# Nanobody mutations against a Myxococcota HPt domain-containing protein

The nanobody covers a mostly helical surface on its target, an HPt domain-containing protein from Myxococcota. The site combines a patch of small, largely nonpolar side chains with exposed aspartates and a loop that offers hydrogen bonds from asparagine and glutamine. None of these binders has been made or tested, and every structure and binding effect is a prediction.

Target sequence: MSRERFIELMTPALIRFGQDLKSLLRIVEDPEIDDQSRVAAAGALMHVISSPGAIPGVRGVLRYLGDALVIRLVLRDVRKRSPQGFRKHLEESPEMLDPLSEELEAMRAYLGDRVDVLEKAVTKFPTLNHQGHQAAACVDNPESSTWLYDAVHEALIDEIDFDEEDVVRELKQIDQILAPLDSRVSR

Starting nanobody (VHH): QVQLQESGGGLVQPGGSLRLSCAASGRTFSIYTMGWFRQAPGKGREFVASIYSAFDITDYTDSVKGRFTISRDNAKNTMYLQMNNLKPEDTATYYCARNDGSPGDNSPESYGHWGQGTQVTVSS

Predicted structure:
Amino acid sequence: MSRERFIELMTPALIRFGQDLKSLLRIVEDPEIDDQSRVAAAGALMHVISSPGAIPGVRGVLRYLGDALVIRLVLRDVRKRSPQGFRKHLEESPEMLDPLSEELEAMRAYLGDRVDVLEKAVTKFPTLNHQGHQAAACVDNPESSTWLYDAVHEALIDEIDFDEEDVVRELKQIDQILAPLDSRVSR
Amino acid sequence: QVQLQESGGGLVQPGGSLRLSCAASGRTFSIYTMGWFRQAPGKGREFVASIYSAFDITDYTDSVKGRFTISRDNAKNTMYLQMNNLKPEDTATYYCARNDGSPGDNSPESYGHWGQGTQVTVSS
């Protein structure tokens, strides 16, 4: 069942969500990753810390599920653009990056064309500006890169600390994400 | 320090074409949104076109859609504006600029670095 497989993969992904944010920071900071991928990773982090989530109208753990999904789409694109750089990060954080292909497959199998809503959201991450910091500046300008590092770590302390019981309980309600995504599917 | 330099302006007859170039220093075109603006005498700077570098997403003011094409060559660190079917109302000084504010904001206030401008005159 695509639903059960999706829950199976997303449960540990949400439990390690804070580590995924730190992995994205390492990608932003790595000059061996291509510039476009670094900017997209910075934009994904800015999206997480500044917006209500990639899936409209959902709250709690399910809101962060949307963020986890768009992060995987960004990581897919990093892997495609900078495969050697990505492999280095994979070797340093295998528990977080080894499942990527399975997670992407399960996402497509469960969500179907609804993934296109998330794909569209990802294209806008590099355009984000939050508190006067552009995603591009977070790659190029030490003041903005320091701001991003600090903002992510603050969010991890204040907002992003999921209890495993809450993740398991909330993911039983995973189908709640389908209707909001259906309202945005491009025809 | 970002430096932007336009070239390619000139005198052209109505219906003619010009290709403007904007050269930049550093990593400007690989990661920042860039734009073209124009200014006729006695008027403010008007948005013409922008290109968002990460995904080559483009935007145009309505009066130039279908006639002008913005593009870039990251290897040469250069942005272009291909201007076809030029009309007298396109006469202006054209500026390239880098967006330092909000990349989706096409107002001049969102752009923090500007070139010196190149003149385009469309006259019979």

Residues are numbered sequentially along each chain, with no antibody numbering scheme. In the starting model, the binder's CDR1 spans target Asp35 and Asp140, CDR2 lies over target Pro126 and Thr127, and CDR3 runs along target Asn129 and Gln134. Each candidate is built from and compared with the reference, which is the best design up to that point.

## Candidate 1: Y32L

Binder Tyr32, in CDR1, rests against target Gln134, Ala136 and Asp140 and hydrogen-bonds to the aspartate. Predicted binding under Y32L is impaired, and the starting design remains the reference.

The model cannot place this variant reliably, so its contacts are unknown. Leucine has neither the flat ring nor the hydroxyl, and losing either could account for the result.

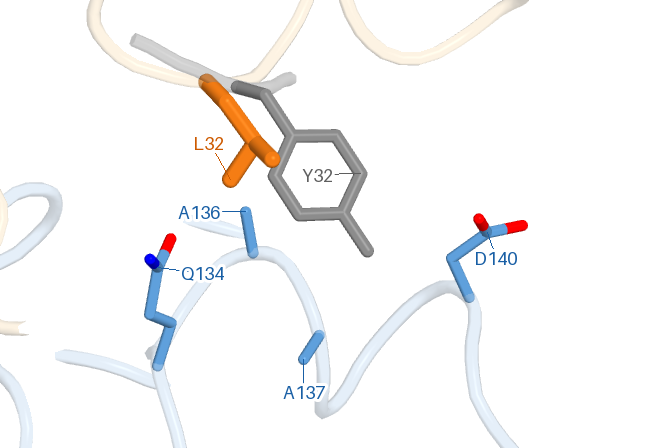
Y32L is shown with the old side chain in gray, the new one in orange, and target Gln134, Ala136, Ala137 and Asp140 in blue. Only one of the repeated predictions is pictured each time, with dashes for its possible hydrogen bonds; the text follows the consensus of the predictions, so the two can differ.

## Candidate 2: G101L

Binder Gly101, in CDR3, hydrogen-bonds through its backbone to target Asn129 and Gln134. Given G101L, the nanobody is expected to bind better, and this candidate becomes the reference.

Leu101 keeps only the bond to Asn129, but CDR2 gains contacts: binder Ala54 meets target Val39, and binder Phe55 reaches target Val122. Leucine allows fewer backbone shapes than glycine, so it may help indirectly by changing how the loops sit.

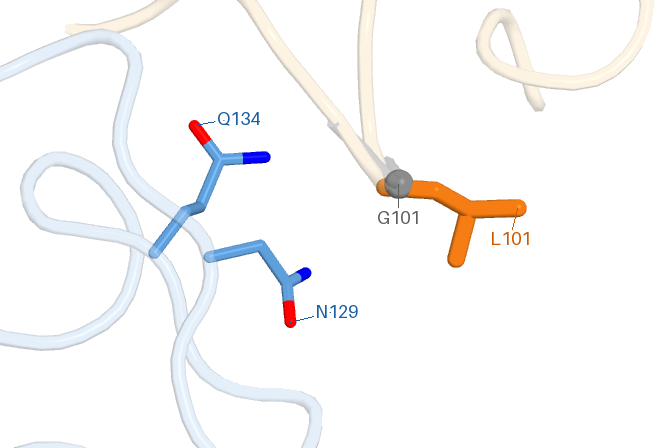
G101L is shown beside target Asn129 and Gln134.

## Candidate 3: F55I

Binder Phe55, in CDR2, lies against target Ala40, Val122, Thr123 and Pro126. In terms of predicted binding, F55I is a step backward from the reference and is not kept.

No dependable placement emerges for the variant. Isoleucine is hydrophobic too, but its shorter, branched side chain probably cannot cover the patch as the ring does.

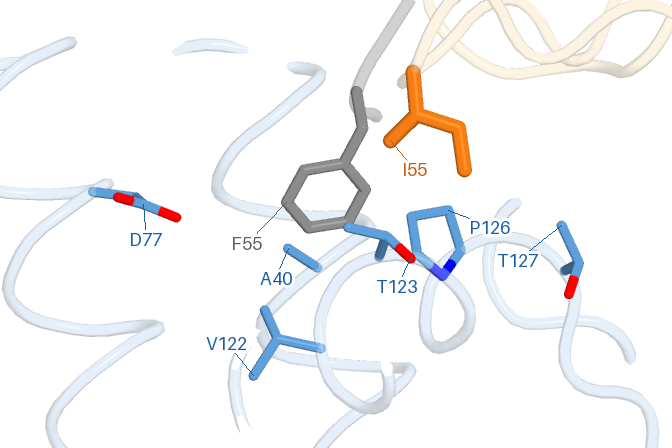
F55I is shown among target Ala40, Asp77, Val122, Thr123, Pro126 and Thr127.

## Candidate 4: Y32L

With G101L in place, binder Tyr32 still contacts target Gln134 and Ala136 and hydrogen-bonds to target Asp140. Once it carries Y32L, the nanobody is predicted to bind far more loosely, so the tyrosine stays.

The bound arrangement is again uncertain. The gain in CDR3 apparently cannot make up for removing the tyrosine from CDR1.

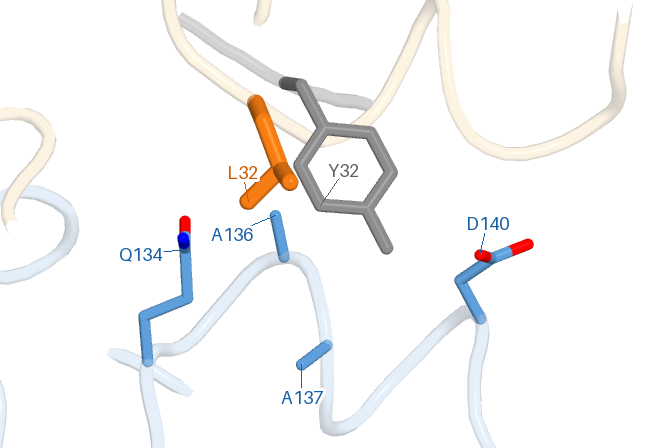
The Y32L variant is laid onto the earlier design's pose, beside target Gln134, Ala136, Ala137 and Asp140.

## Candidate 5: S102N

Binder Ser102, in CDR3, only grazes target Asn129. Computed binding improves under S102N, and the reference becomes G101L+S102N.

Asn102 makes the same marginal contact, so the contacts do not explain the gain. An effect on the loop is possible, since asparagine is often well suited to turns.

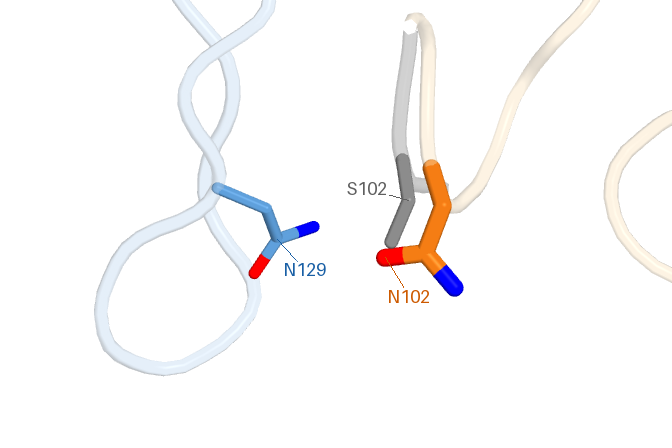
S102N is shown next to target Asn129.

## Candidate 6: L101G

Binder Leu101 has a backbone hydrogen bond to target Asn129, and L101G restores the starting residue. With this mutation the nanobody is expected to bind worse, so Leu101 is retained.

Glycine keeps that bond and recovers the one to target Gln134. An additional hydrogen bond does not guarantee a better design, and here greater loop flexibility may outweigh it.

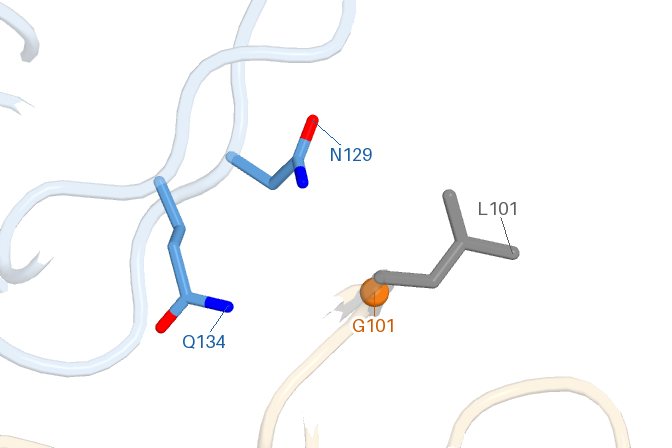
L101G is shown with target Asn129 and Gln134.

## Candidate 7: D100T

Binder Asp100, in CDR3, uses its backbone to hydrogen-bond to target Gln134. For modelled binding, D100T is a large step backward from the reference and is dropped.

The variant has no trustworthy pose to inspect. Even a backbone contact can depend on the side chain: aspartate may support a loop shape that the neutral, beta-branched threonine disturbs.

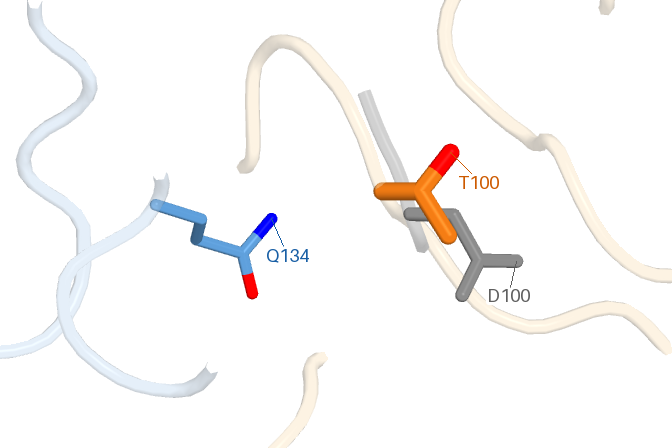
D100T is shown beside target Gln134.

## Candidate 8: F55Y

Binder Phe55 covers target Ala40, Val122, Thr123 and Pro126, and F55Y adds a hydroxyl to its ring. With the mutation in place, the nanobody is predicted to bind about as before, and the reference keeps phenylalanine.

Tyr55 covers the same residues, while binder Ala54 gains a contact with target Ala40. This suggests that the ring does the work and the hydroxyl is simply tolerated.

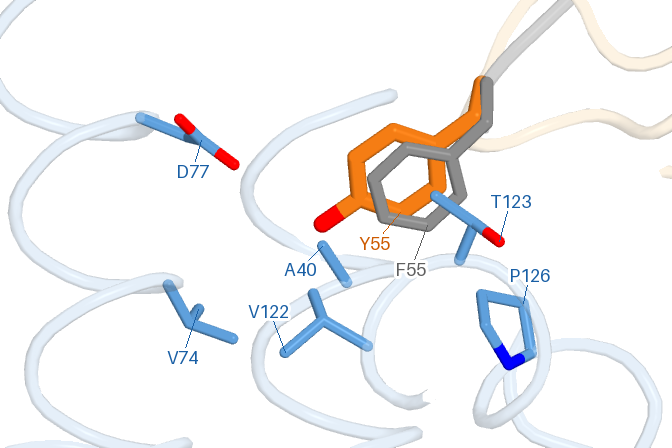
F55Y is shown among target Ala40, Val74, Asp77, Val122, Thr123 and Pro126.

## Candidate 9: S30D

Binder Ser30, in CDR1, sits against target Asp35 and hydrogen-bonds to it. Predicted binding under S30D is severely impaired, and serine stays.

The model finds no convincing way to seat the variant. Charge repulsion is the likely cause, because the mutation puts a carboxylate where Asp35 had a neutral hydrogen-bond partner.

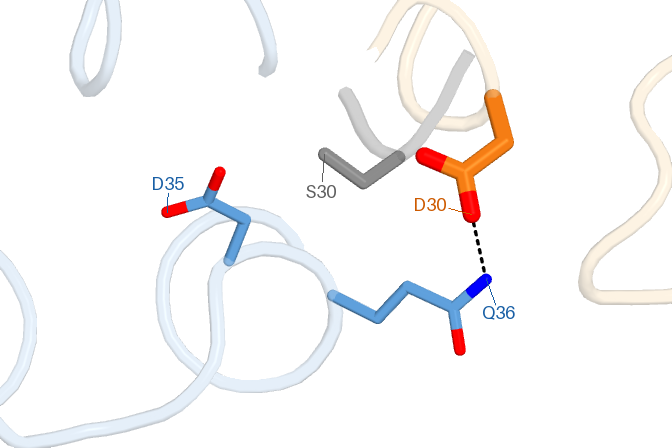
S30D is shown near target Asp35 and Gln36.

## Candidate 10: T33E

Binder Thr33, in CDR1, has no consistent contact with the target. If given T33E, the nanobody is expected to bind worse, so the reference is unchanged.

Glu33 makes no lasting contact either, but binder Ile31 loses touch with target Val39. The longer, charged side chain may shift CDR1 and so affect the interface through a neighbor.

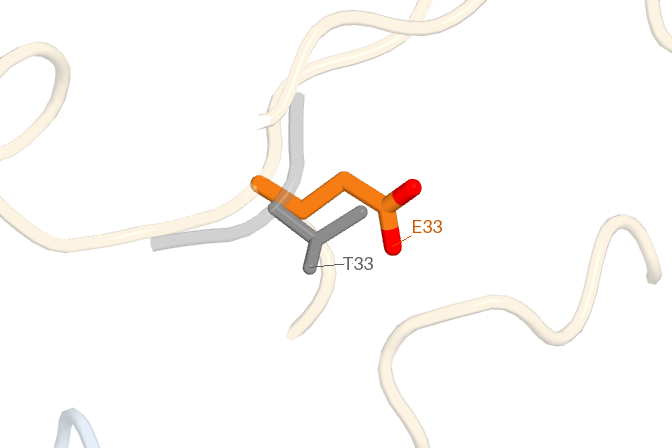
T33E is shown with no target residue close enough to be drawn.

## Candidate 11: Y52M

In the reference, binder Tyr52 of CDR2 leans on target Thr127. In terms of predicted binding, Y52M is an improvement, and the reference becomes Y52M+G101L+S102N.

Met52 lies against target Pro126 instead, and binder Ala54 gives up a backbone hydrogen bond to target Gln36. Flexible, nonpolar methionine may fit the proline ring more comfortably than the bulkier tyrosine can.

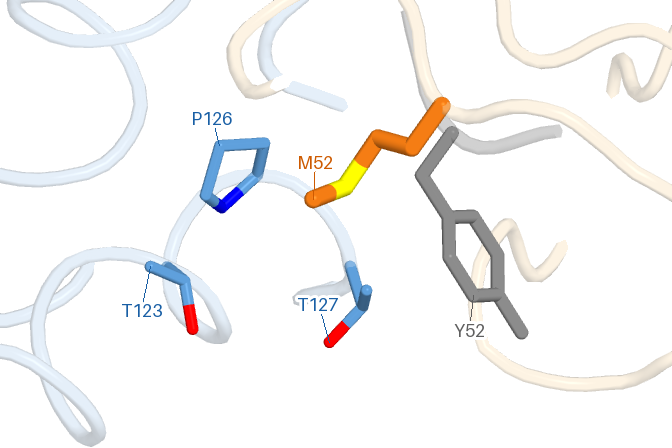
Y52M is shown with target Thr123, Pro126 and Thr127.

## Candidate 12: P103N

Binder Pro103, in CDR3, nestles against target Thr127 and Gln134. Once P103N is introduced, the modelled nanobody binds much more loosely, and proline is kept.

Asn103 only brushes Thr127. Binder Tyr32 and Asn99 lose their contacts with target Gln134, and binder Met52 leaves target Pro126. A new backbone bond from binder Ala54 to target Arg81 and a contact between binder Asn102 and target Ala136 do not compensate. With losses in all three CDRs, the rigid proline probably helps position the whole binding face.

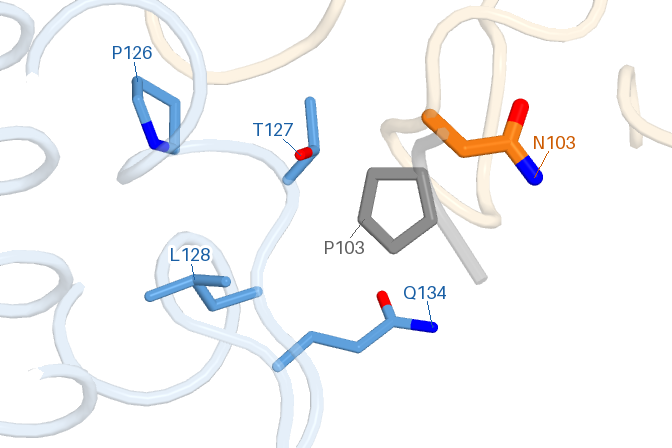
P103N is shown beside target Pro126, Thr127, Leu128 and Gln134.

## Candidate 13: L101G

With Met52 now present, binder Leu101 still makes its backbone bond to target Asn129. Predicted binding under L101G is essentially preserved, and the reference stays as it is.

Gly101 bonds to target Asn129 and Gln134, and binder Ala54 gains a backbone hydrogen bond to target Arg81. The same reversion is unfavorable alongside Tyr52, so the value of leucine seems to depend on context. Met52 may let CDR2 settle well without its help.

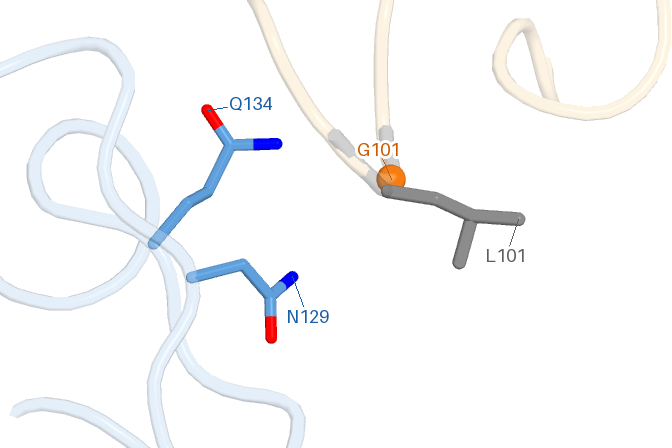
L101G is shown next to target Asn129 and Gln134.

## Candidate 14: F55I

Binder Phe55 still spans target Ala40, Val122, Thr123 and Pro126, now sharing the proline with binder Met52. In computed binding, F55I falls far behind the reference and is discarded.

Ile55 makes only glancing contact with target Gln36 and Thr123. Binder Met52 slips from target Pro126 to Thr127, and binder Ala54 regains its backbone bond to target Gln36. Isoleucine appears too short for the patch, leaving CDR2 seated differently.

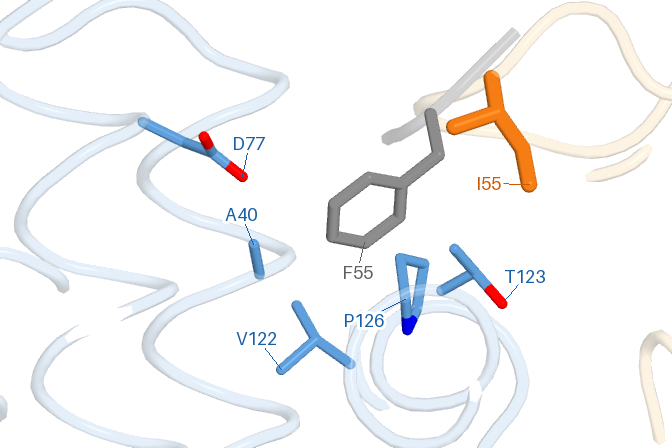
F55I is shown with target Ala40, Asp77, Val122, Thr123 and Pro126.

## Candidate 15: F55L

F55L puts leucine in place of the binder ring that bridges target Ala40, Val122, Thr123 and Pro126. With this change, the nanobody is predicted to bind far more weakly, so Phe55 remains.

Leu55 holds on to Thr123 and Pro126 but misses Ala40 and Val122. Both aliphatic replacements fare poorly while tyrosine is tolerated, which suggests that the patch needs the reach and flat face of an aromatic ring.

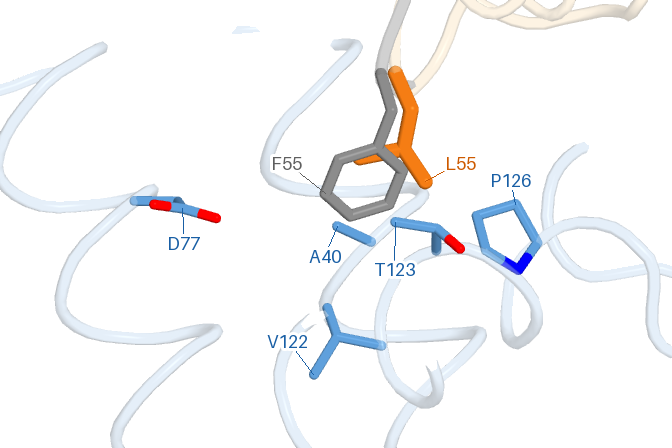
F55L is shown among target Ala40, Asp77, Val122, Thr123 and Pro126.

## Candidate 16: Y32N

Binder Tyr32 lies along target Gln134, Ala136 and Asp140, with a hydrogen bond to the last. Modelled binding under Y32N is greatly impaired, and the mutation is not carried forward.

The variant's position on the target is unresolved. Neither polar asparagine nor nonpolar leucine replaces tyrosine, so the site probably rewards a broad ring combined with a hydroxyl that can reach Asp140.

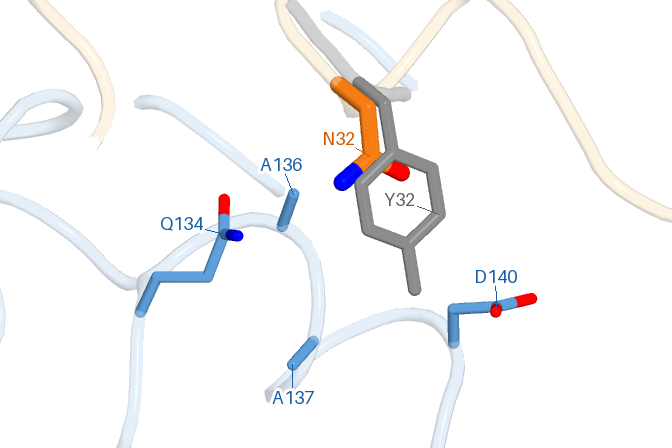
The Y32N variant is laid onto the earlier design's pose, with target Gln134, Ala136, Ala137 and Asp140.

## Candidate 17: N99Y

Binder Asn99, in CDR3, forms a backbone hydrogen bond with target Gln134. Given N99Y, the nanobody is expected to bind far worse, and the reference keeps asparagine.

Tyr99 retains the bond and adds a contact with target Thr127. However, binder Leu101 loses its bond to target Asn129, and binder Pro103 parts from target Gln134. The large ring likely pushes the rest of CDR3 out of position.

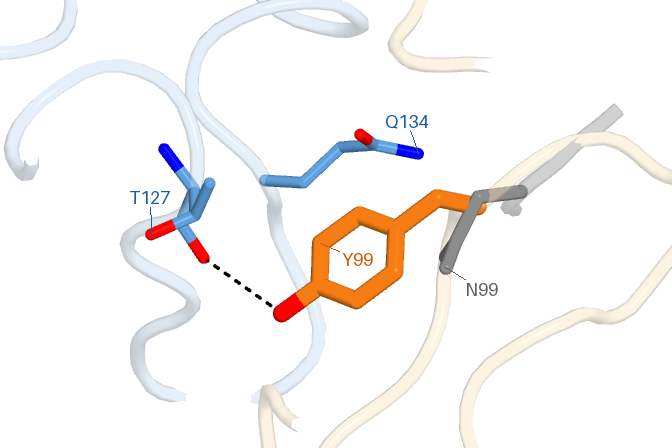
N99Y is shown beside target Thr127 and Gln134.

## Y52M+G101L+S102N

The best design overall carries Y52M+G101L+S102N. It is predicted to bind far better than the starting nanobody, although confidence in its modelled interface is only moderate.

Final sequence: QVQLQESGGGLVQPGGSLRLSCAASGRTFSIYTMGWFRQAPGKGREFVASIMSAFDITDYTDSVKGRFTISRDNAKNTMYLQMNNLKPEDTATYYCARNDLNPGDNSPESYGHWGQGTQVTVSS

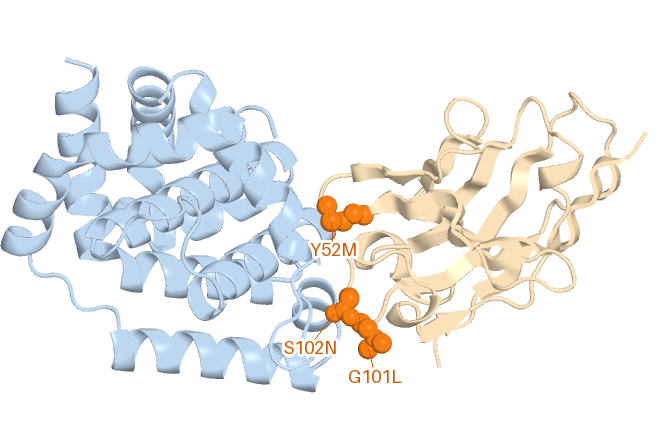
The whole final complex is shown with the target in pale blue, the binder in pale orange, and the side chains changed by Y52M+G101L+S102N as orange spheres.

## What the target wants from a binder

In CDR1, the predictions favor partners for the target's aspartates. Binder Tyr32 hydrogen-bonds to target Asp140, and the small, neutral Ser30 does the same for target Asp35. Binder Arg27 adds a salt bridge to Asp35, though it also lies near the like-charged target Arg38 and no candidate probes its contribution.

In CDR2, they favor an aromatic ring, phenylalanine or tyrosine, at binder position 55 to span target Ala40, Val122, Thr123 and Pro126. At position 52, flexible methionine against that same proline is preferred to tyrosine.

In CDR3, they favor a loop that presents its backbone to target Asn129 and Gln134, with binder Asn99, Asp100 and Pro103 retained. Binder Asn102 helps for reasons the contacts leave open, and Leu101 helps alongside Tyr52 but makes little difference with Met52.

The predictions argue against acidic residues at binder positions 30 and 33, smaller nonaromatic side chains at 32 and 55, a bulky ring at 99, threonine at 100, and asparagine in place of the proline at 103.